Scientist: The target is adhesion G-protein coupled receptor V1-like from Haliotis, possibly a single domain: MKATCVCILAAIIAIKADQAEGNRESVFIHFERYAVNEGDPGAVARVRVDRVGLANRRTTVSYSLLEDTATAGDDFDGIPGTVTFEADERTQYIRIPIFDDSELESNEMFEVRLDHTDNGSLGETRQVAVYIMDDELKAYLQANQR

The starting design is a 73-residue minibinder: SEEEIRELARQMVEHRAELWAKEKNGKKIKNFVFGFEGEDGSDVEEFPASAEGLEKARTYLVERLREELARRQ

Co-folded model of the target and the binder:
Amino acid sequence: MKATCVCILAAIIAIKADQAEGNRESVFIHFERYAVNEGDPGAVARVRVDRVGLANRRTTVSYSLLEDTATAGDDFDGIPGTVTFEADERTQYIRIPIFDDSELESNEMFEVRLDHTDNGSLGETRQVAVYIMDDELKAYLQANQR
Amino acid sequence: SEEEIRELARQMVEHRAELWAKEKNGKKIKNFVFGFEGEDGSDVEEFPASAEGLEKARTYLVERLREELARRQ
């Protein structure tokens, strides 16, 4: 098959895939789980959000933060919010401030949930765990430094 | 040293067992988690909160700590 024919076939396949999906975006969280160290003040969890499909419009996606063993207001900033993709952007980040206090223990968890997108639909990965961790190896090495 | 690695692994596992025994915000932990934060935030290992999960975590931690100390050299 000549190179010109391959390009035409690829374009036809892309057009059919686009029509089958109804020309809609799908927005989802990139990883199934996240971790952030609470070490220094100003720690921020960064949750990557992707979109696939036709990404030619500005799209705003809302999210909520759900407590588990981590408490909103005490351990993390629990205010719901949005992320906005500008035209042709395919990746954005939800940024969640982590509050450092001296009593925070490792293994605390909260969840990020995508609630709504103003274009297209939410994908399969739309709610994930975020773990707040201590750097236990660093603490051990500092305590045993000679 | 291997003795220090094993002792730290023991301490980390014991700490998770202590956390498992209590509740915070009306919840118990569902997974023991270990790891080191990466740029993409995904360098975390989960183990079910159970006696079997703690046992698996101990084995994992000895190797993981050995690797991390070697990387810092």

How does it sit?

Colleague: Its helices meet the target's helix around Glu136, Leu137 and Tyr140, while its strands cover target Arg33, Asn107, Tyr131 and Met133. A lysine-rich binder loop faces an acidic patch including target Asp68, Glu105 and Glu108. All structures and binding effects here come from computation, not experiment.

Scientist: What does E7I+R16K+L19F+F36Y do?

Colleague: It is predicted to bind far more weakly, with no reliable placement. In the template, the best design so far, binder Arg16 hydrogen-bonds to target Asn107 and forms a salt bridge with Glu136. Lysine may not manage both, though the other mutations could also contribute.

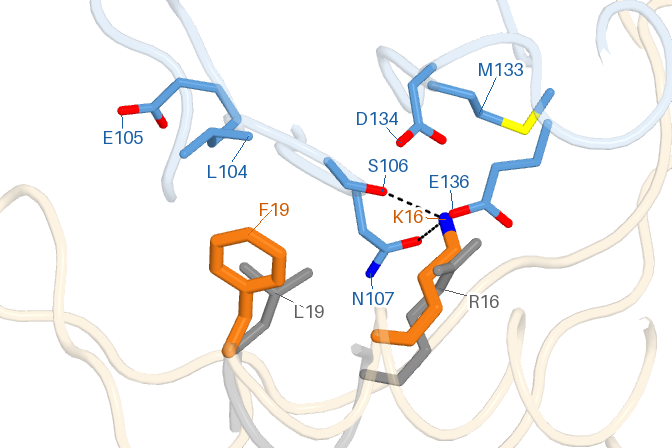
R16K and L19F near target Glu105, Asn107 and Glu136, with old side chains gray, new ones orange and target residues blue. The close-ups each come from a single predicted structure, whose polar contacts are dashed; the text counts only contacts that most of the models share.

Scientist: And R16M+G41S?

Colleague: Predicted affinity decreases sharply, and the pose is uncertain. Methionine cannot replace arginine's charge, and serine may strain the loop where binder Gly41 bonds to the backbone of target Ala35.

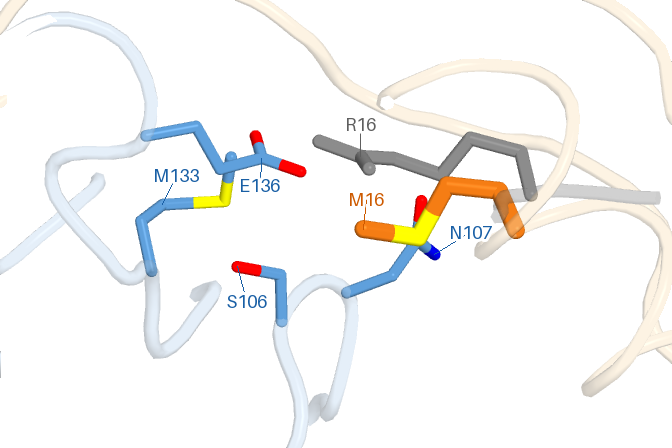
R16M, overlaid on the template's pose, near target Asn107 and Glu136.

Scientist: What about E4R+R16M+K22H+F34W?

Colleague: It scores far below the template, without a dependable pose. Two salt-bridge partners go together: binder Arg16 for target Glu136, and binder Lys22 for target Glu105. That plausibly costs grip on an acidic surface.

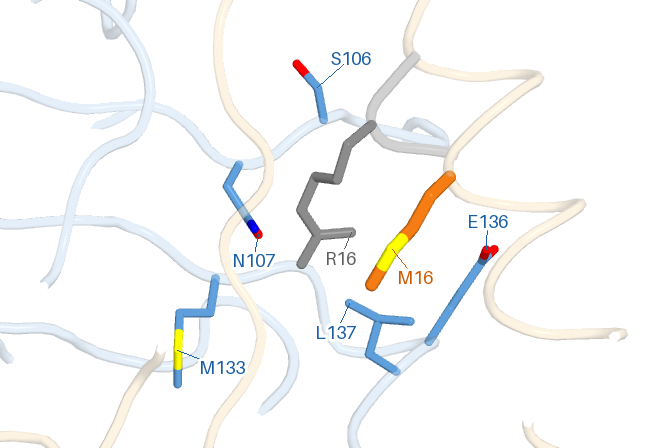
R16M near target Asn107, Met133 and Glu136.

Scientist: How does E4W+E39L fare?

Colleague: It is predicted to bind more tightly and becomes the template. In the binder's first helix, Glu4 only grazes target Tyr140, whereas tryptophan lies against Leu137, Tyr140 and Leu141, a hydrophobic patch suited to a large ring. Binder Leu39 adds light touches to target Tyr34, Ala35 and Arg46, although nearby Gly41 and Ser42 lose contacts. Either mutation could carry the gain.

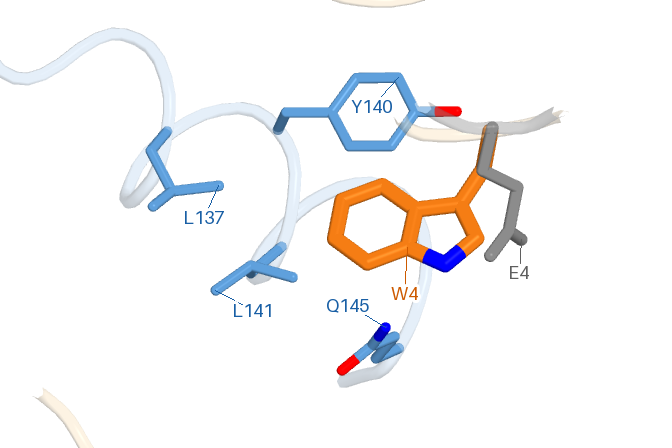
E4W beside target Leu137, Tyr140 and Leu141.

Scientist: What happens with H15E+L19I+G38A+L69M?

Colleague: This is predicted to weaken binding greatly, leaving the placement unclear. Binder His15 lies near target Glu105 and Glu136, so a glutamate there may be repelled.

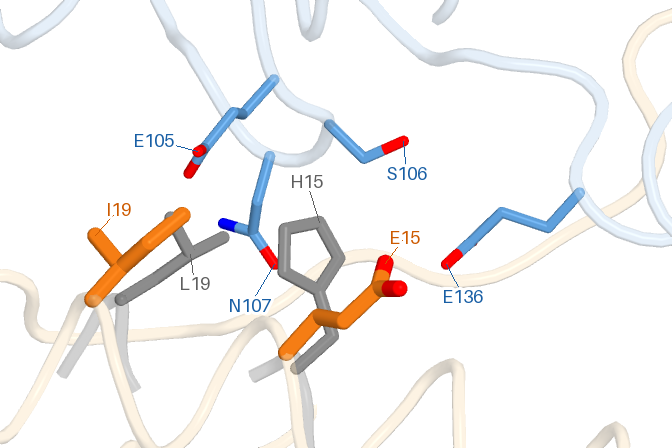
H15E and L19I, overlaid on the template's pose, near target Glu105 and Glu136.

Scientist: And L19I+L39A?

Colleague: Predicted affinity decreases. Binder Leu19 rests against target Glu105, but isoleucine only brushes Ser106 and Asn107. Alanine at 39 keeps just a faint touch on target Arg46. Binder Lys24 also loses its bridge to target Asp75, so several small losses may add up.

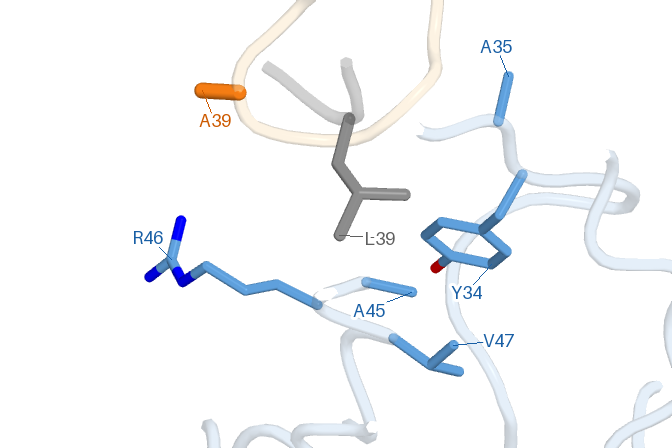
L39A near target Tyr34, Ala35 and Arg46.

Scientist: What comes of K24R+K30R+V33A+E46D?

Colleague: It is predicted to strengthen binding, and all four are carried into the template. Binder Arg24 keeps the bridge to target Glu108, trading Asp75 for contact with Thr69. Binder Arg30 bridges target Glu111 as well as Asp68, a job suited to arginine's broad charged tip. Binder Ala33 keeps its backbone bond to target Asn107, and binder Asp46 retains glutamate's links to target Arg33 and Tyr131. Binder Gly41 and Ser42 regain their contacts. No single mutation can be credited.

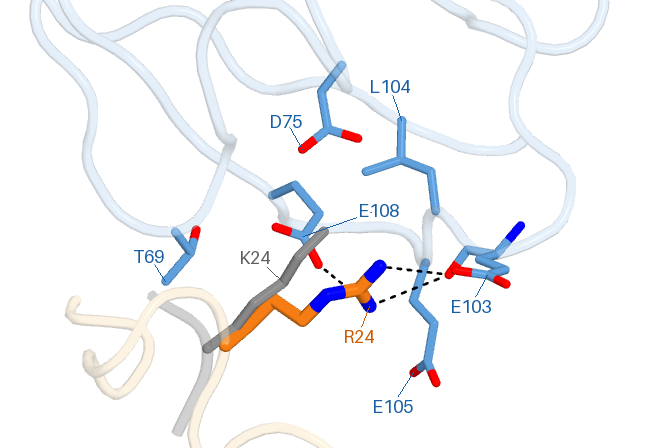
K24R among target Thr69, Asp75 and Glu108.

Scientist: How about M12Q+K27E?

Colleague: It scores far below the template, with no settled pose. Binder Met12 leans on target Glu136, and binder Lys27 on target Asp68. Glutamate at 27 would bring like charges together, a plausible cause.

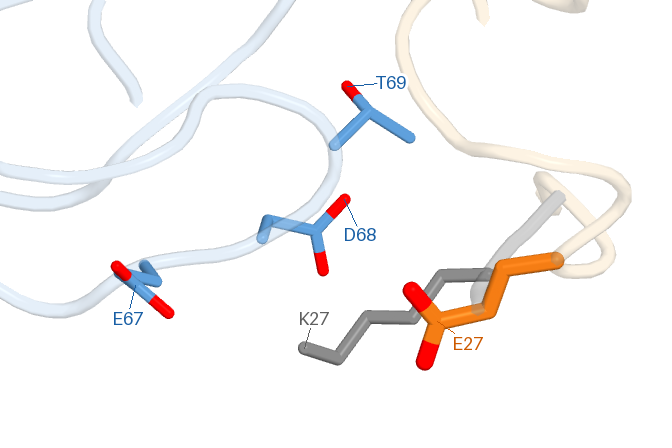
K27E, overlaid on the template's pose, near target Glu67 and Asp68.

Scientist: And M12P+R24E?

Colleague: Predicted affinity decreases steeply, and no trustworthy complex emerges. Proline probably disrupts the binder's first helix, while glutamate at 24 would repel target Glu108, arginine's partner.

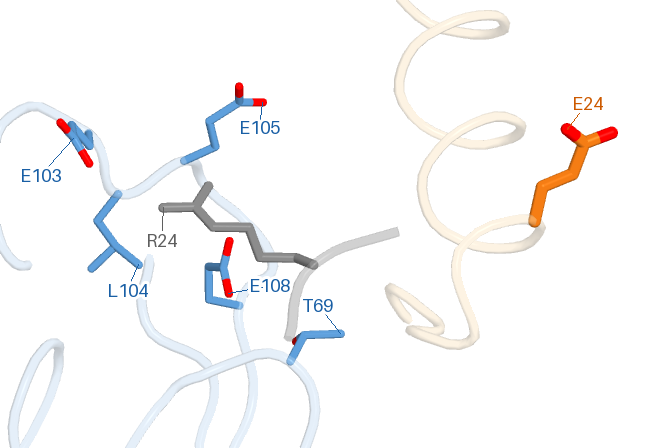
R24E, overlaid on the template's pose, near target Glu105 and Glu108.

Scientist: What does L8W+R24L+K27N+D46W give?

Colleague: It is predicted to bind much more weakly, in an unresolved position. The binder loses the charges that pair with target Glu108 and Arg33. Tryptophan may also be too bulky where binder Leu8 fits against target Leu137 and Tyr140.

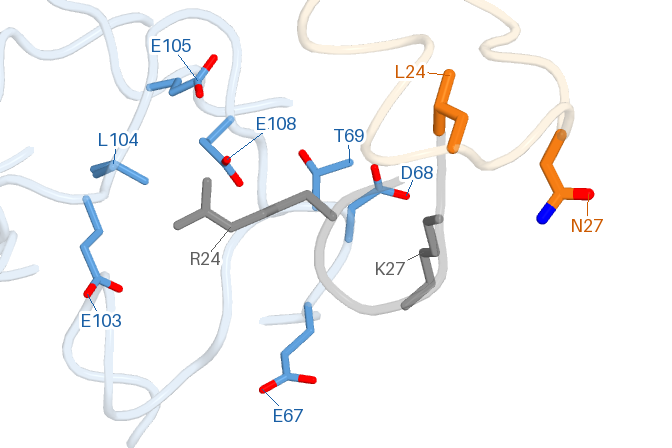
R24L and K27N, overlaid on the template's pose, near target Asp68 and Glu108.

Scientist: What about R24L+E45S?

Colleague: This is predicted to weaken binding severely, and the docking is doubtful. Binder Glu45 hardly reaches target Arg33, so the likelier cause is leucine's inability to pair with target Glu108.

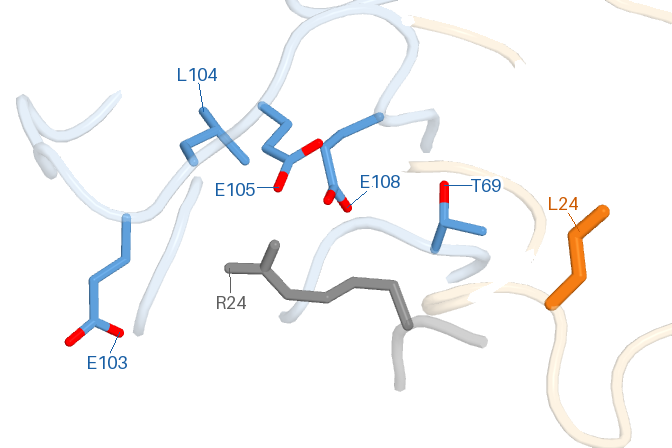
R24L, overlaid on the template's pose, near target Thr69 and Glu108.

Scientist: And A33V+F34Y?

Colleague: It scores far below the template, and the local contacts don't explain why. Binder Val33 keeps alanine's contacts and adds packing against target Asn107; tyrosine at 34, like phenylalanine, only skims target Met133. Elsewhere, binder Leu8, Met12 and Gly41 lose contacts, suggesting a shifted fit.

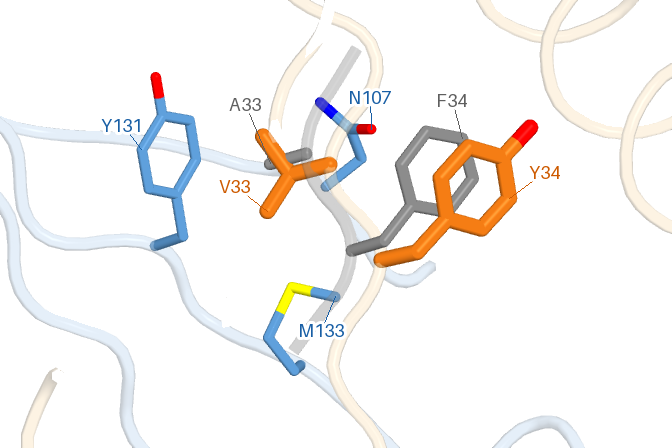
A33V and F34Y beside target Asn107, Tyr131 and Met133.

Scientist: How does R16I+R24T+F34L+D46I do?

Colleague: Predicted affinity decreases greatly, with no credible pose. Uncharged side chains replace the binder's partners for target Glu136, Glu108 and Arg33, probably removing its anchors across the site.

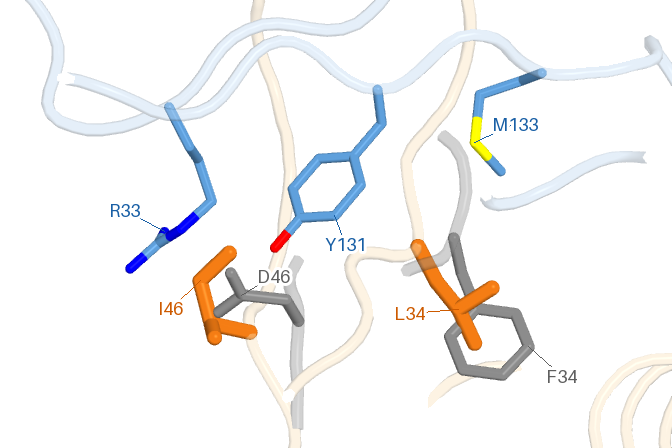
D46I and F34L, overlaid on the template's pose, near target Arg33, Tyr131 and Met133.

Scientist: What about R16H+D46E?

Colleague: It is predicted to bind far more weakly. Binder Glu46 makes the same contacts as aspartate. Binder His16, shorter than arginine and mostly neutral, still bonds to target Asn107 but loses the Glu136 bridge. Binder His15 picks up a hydrogen bond to that glutamate, apparently too little to compensate, and binder Leu8 and Met12 lose contacts with the target's helix.

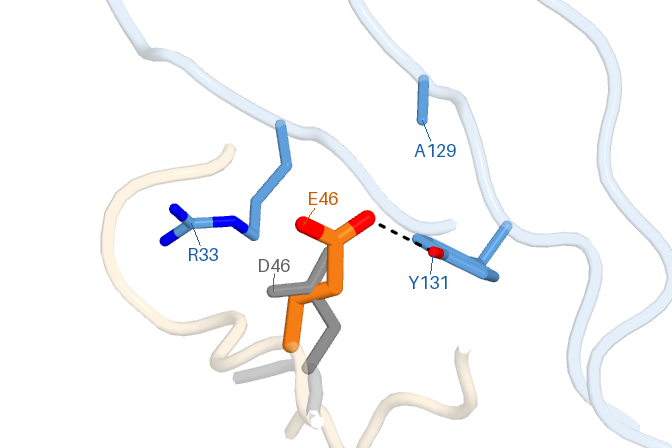
D46E beside target Arg33 and Tyr131.

Scientist: And K22Y+N25D+N31I+D40L?

Colleague: It scores far below the template and cannot be placed reliably. Binder Asn25 hydrogen-bonds to target Glu67 and the Asp68 backbone, and aspartate lacks its donor group. Isoleucine also cannot reproduce binder Asn31's side-chain bond to target Tyr131. Both losses may matter.

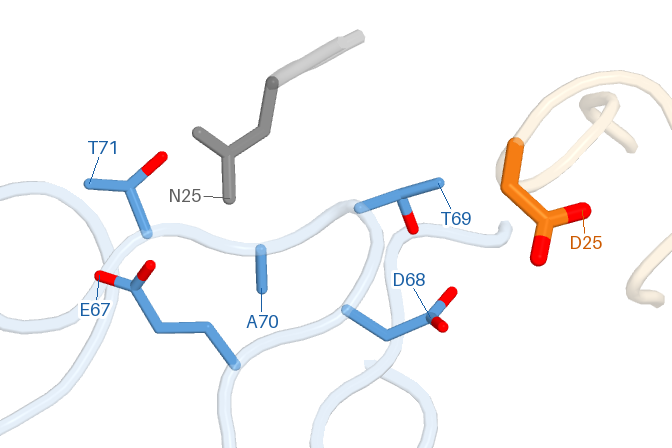
N25D, overlaid on the template's pose, near target Glu67, Asp68 and Thr69.

Scientist: What does W4E+R24K+R30K+A33V do?

Colleague: Restoring these starting residues is predicted to weaken binding substantially. Binder Glu4 only grazes target Tyr140, Lys30 misses target Glu111, and Asp46 loses target Tyr131. Yet binder Lys24 bridges target Asp75, Glu105 and Glu108, so extra salt bridges alone don't ensure a better prediction.

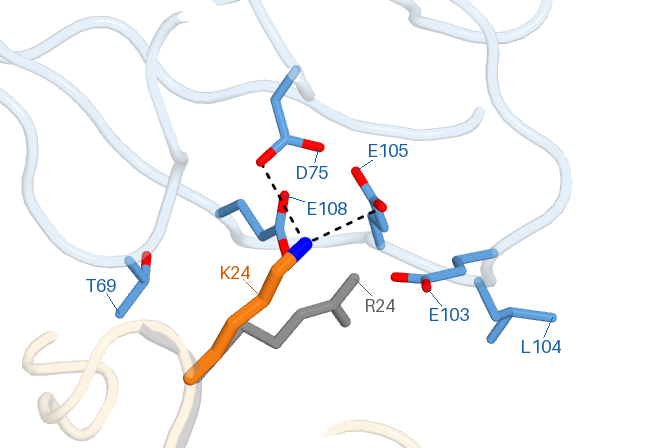
R24K among target Asp75, Glu105 and Glu108.

Scientist: Which design comes out best overall?

Colleague: The one carrying E4W+K24R+K30R+V33A+E39L+E46D. It is predicted to bind far more tightly than the start, with a confidently modelled interface: SEEWIRELARQMVEHRAELWAKERNGKKIRNFAFGFEGLDGSDVEDFPASAEGLEKARTYLVERLREELARRQ

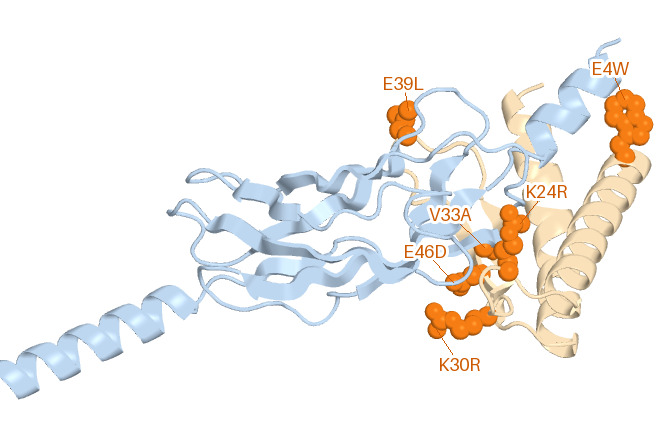
The final complex, with the target pale blue, the binder pale orange and side chains that differ from the start as orange spheres.

Scientist: So what does this target want?

Colleague: The predictions favor arginines at binder positions 16, 24 and 30, facing target Glu136, Glu108 and the Asp68/Glu111 pair, and an acid at binder 46 for target Arg33 and Tyr131. They favor nonpolar side chains, binder Trp4, Leu8, Leu65 and Leu69, against target Leu137 and Tyr140, with binder Met12 beside target Glu136. Binder Asn25 and Asn31 supply hydrogen bonds, and a small Ala33 sits against target Tyr131 and Met133.

They disfavor replacing Arg16, removing the positive charge at 24, putting acids at 15, 25 or 27, and proline in the first helix. Since every design changes several residues at once, each single-position preference remains an inference.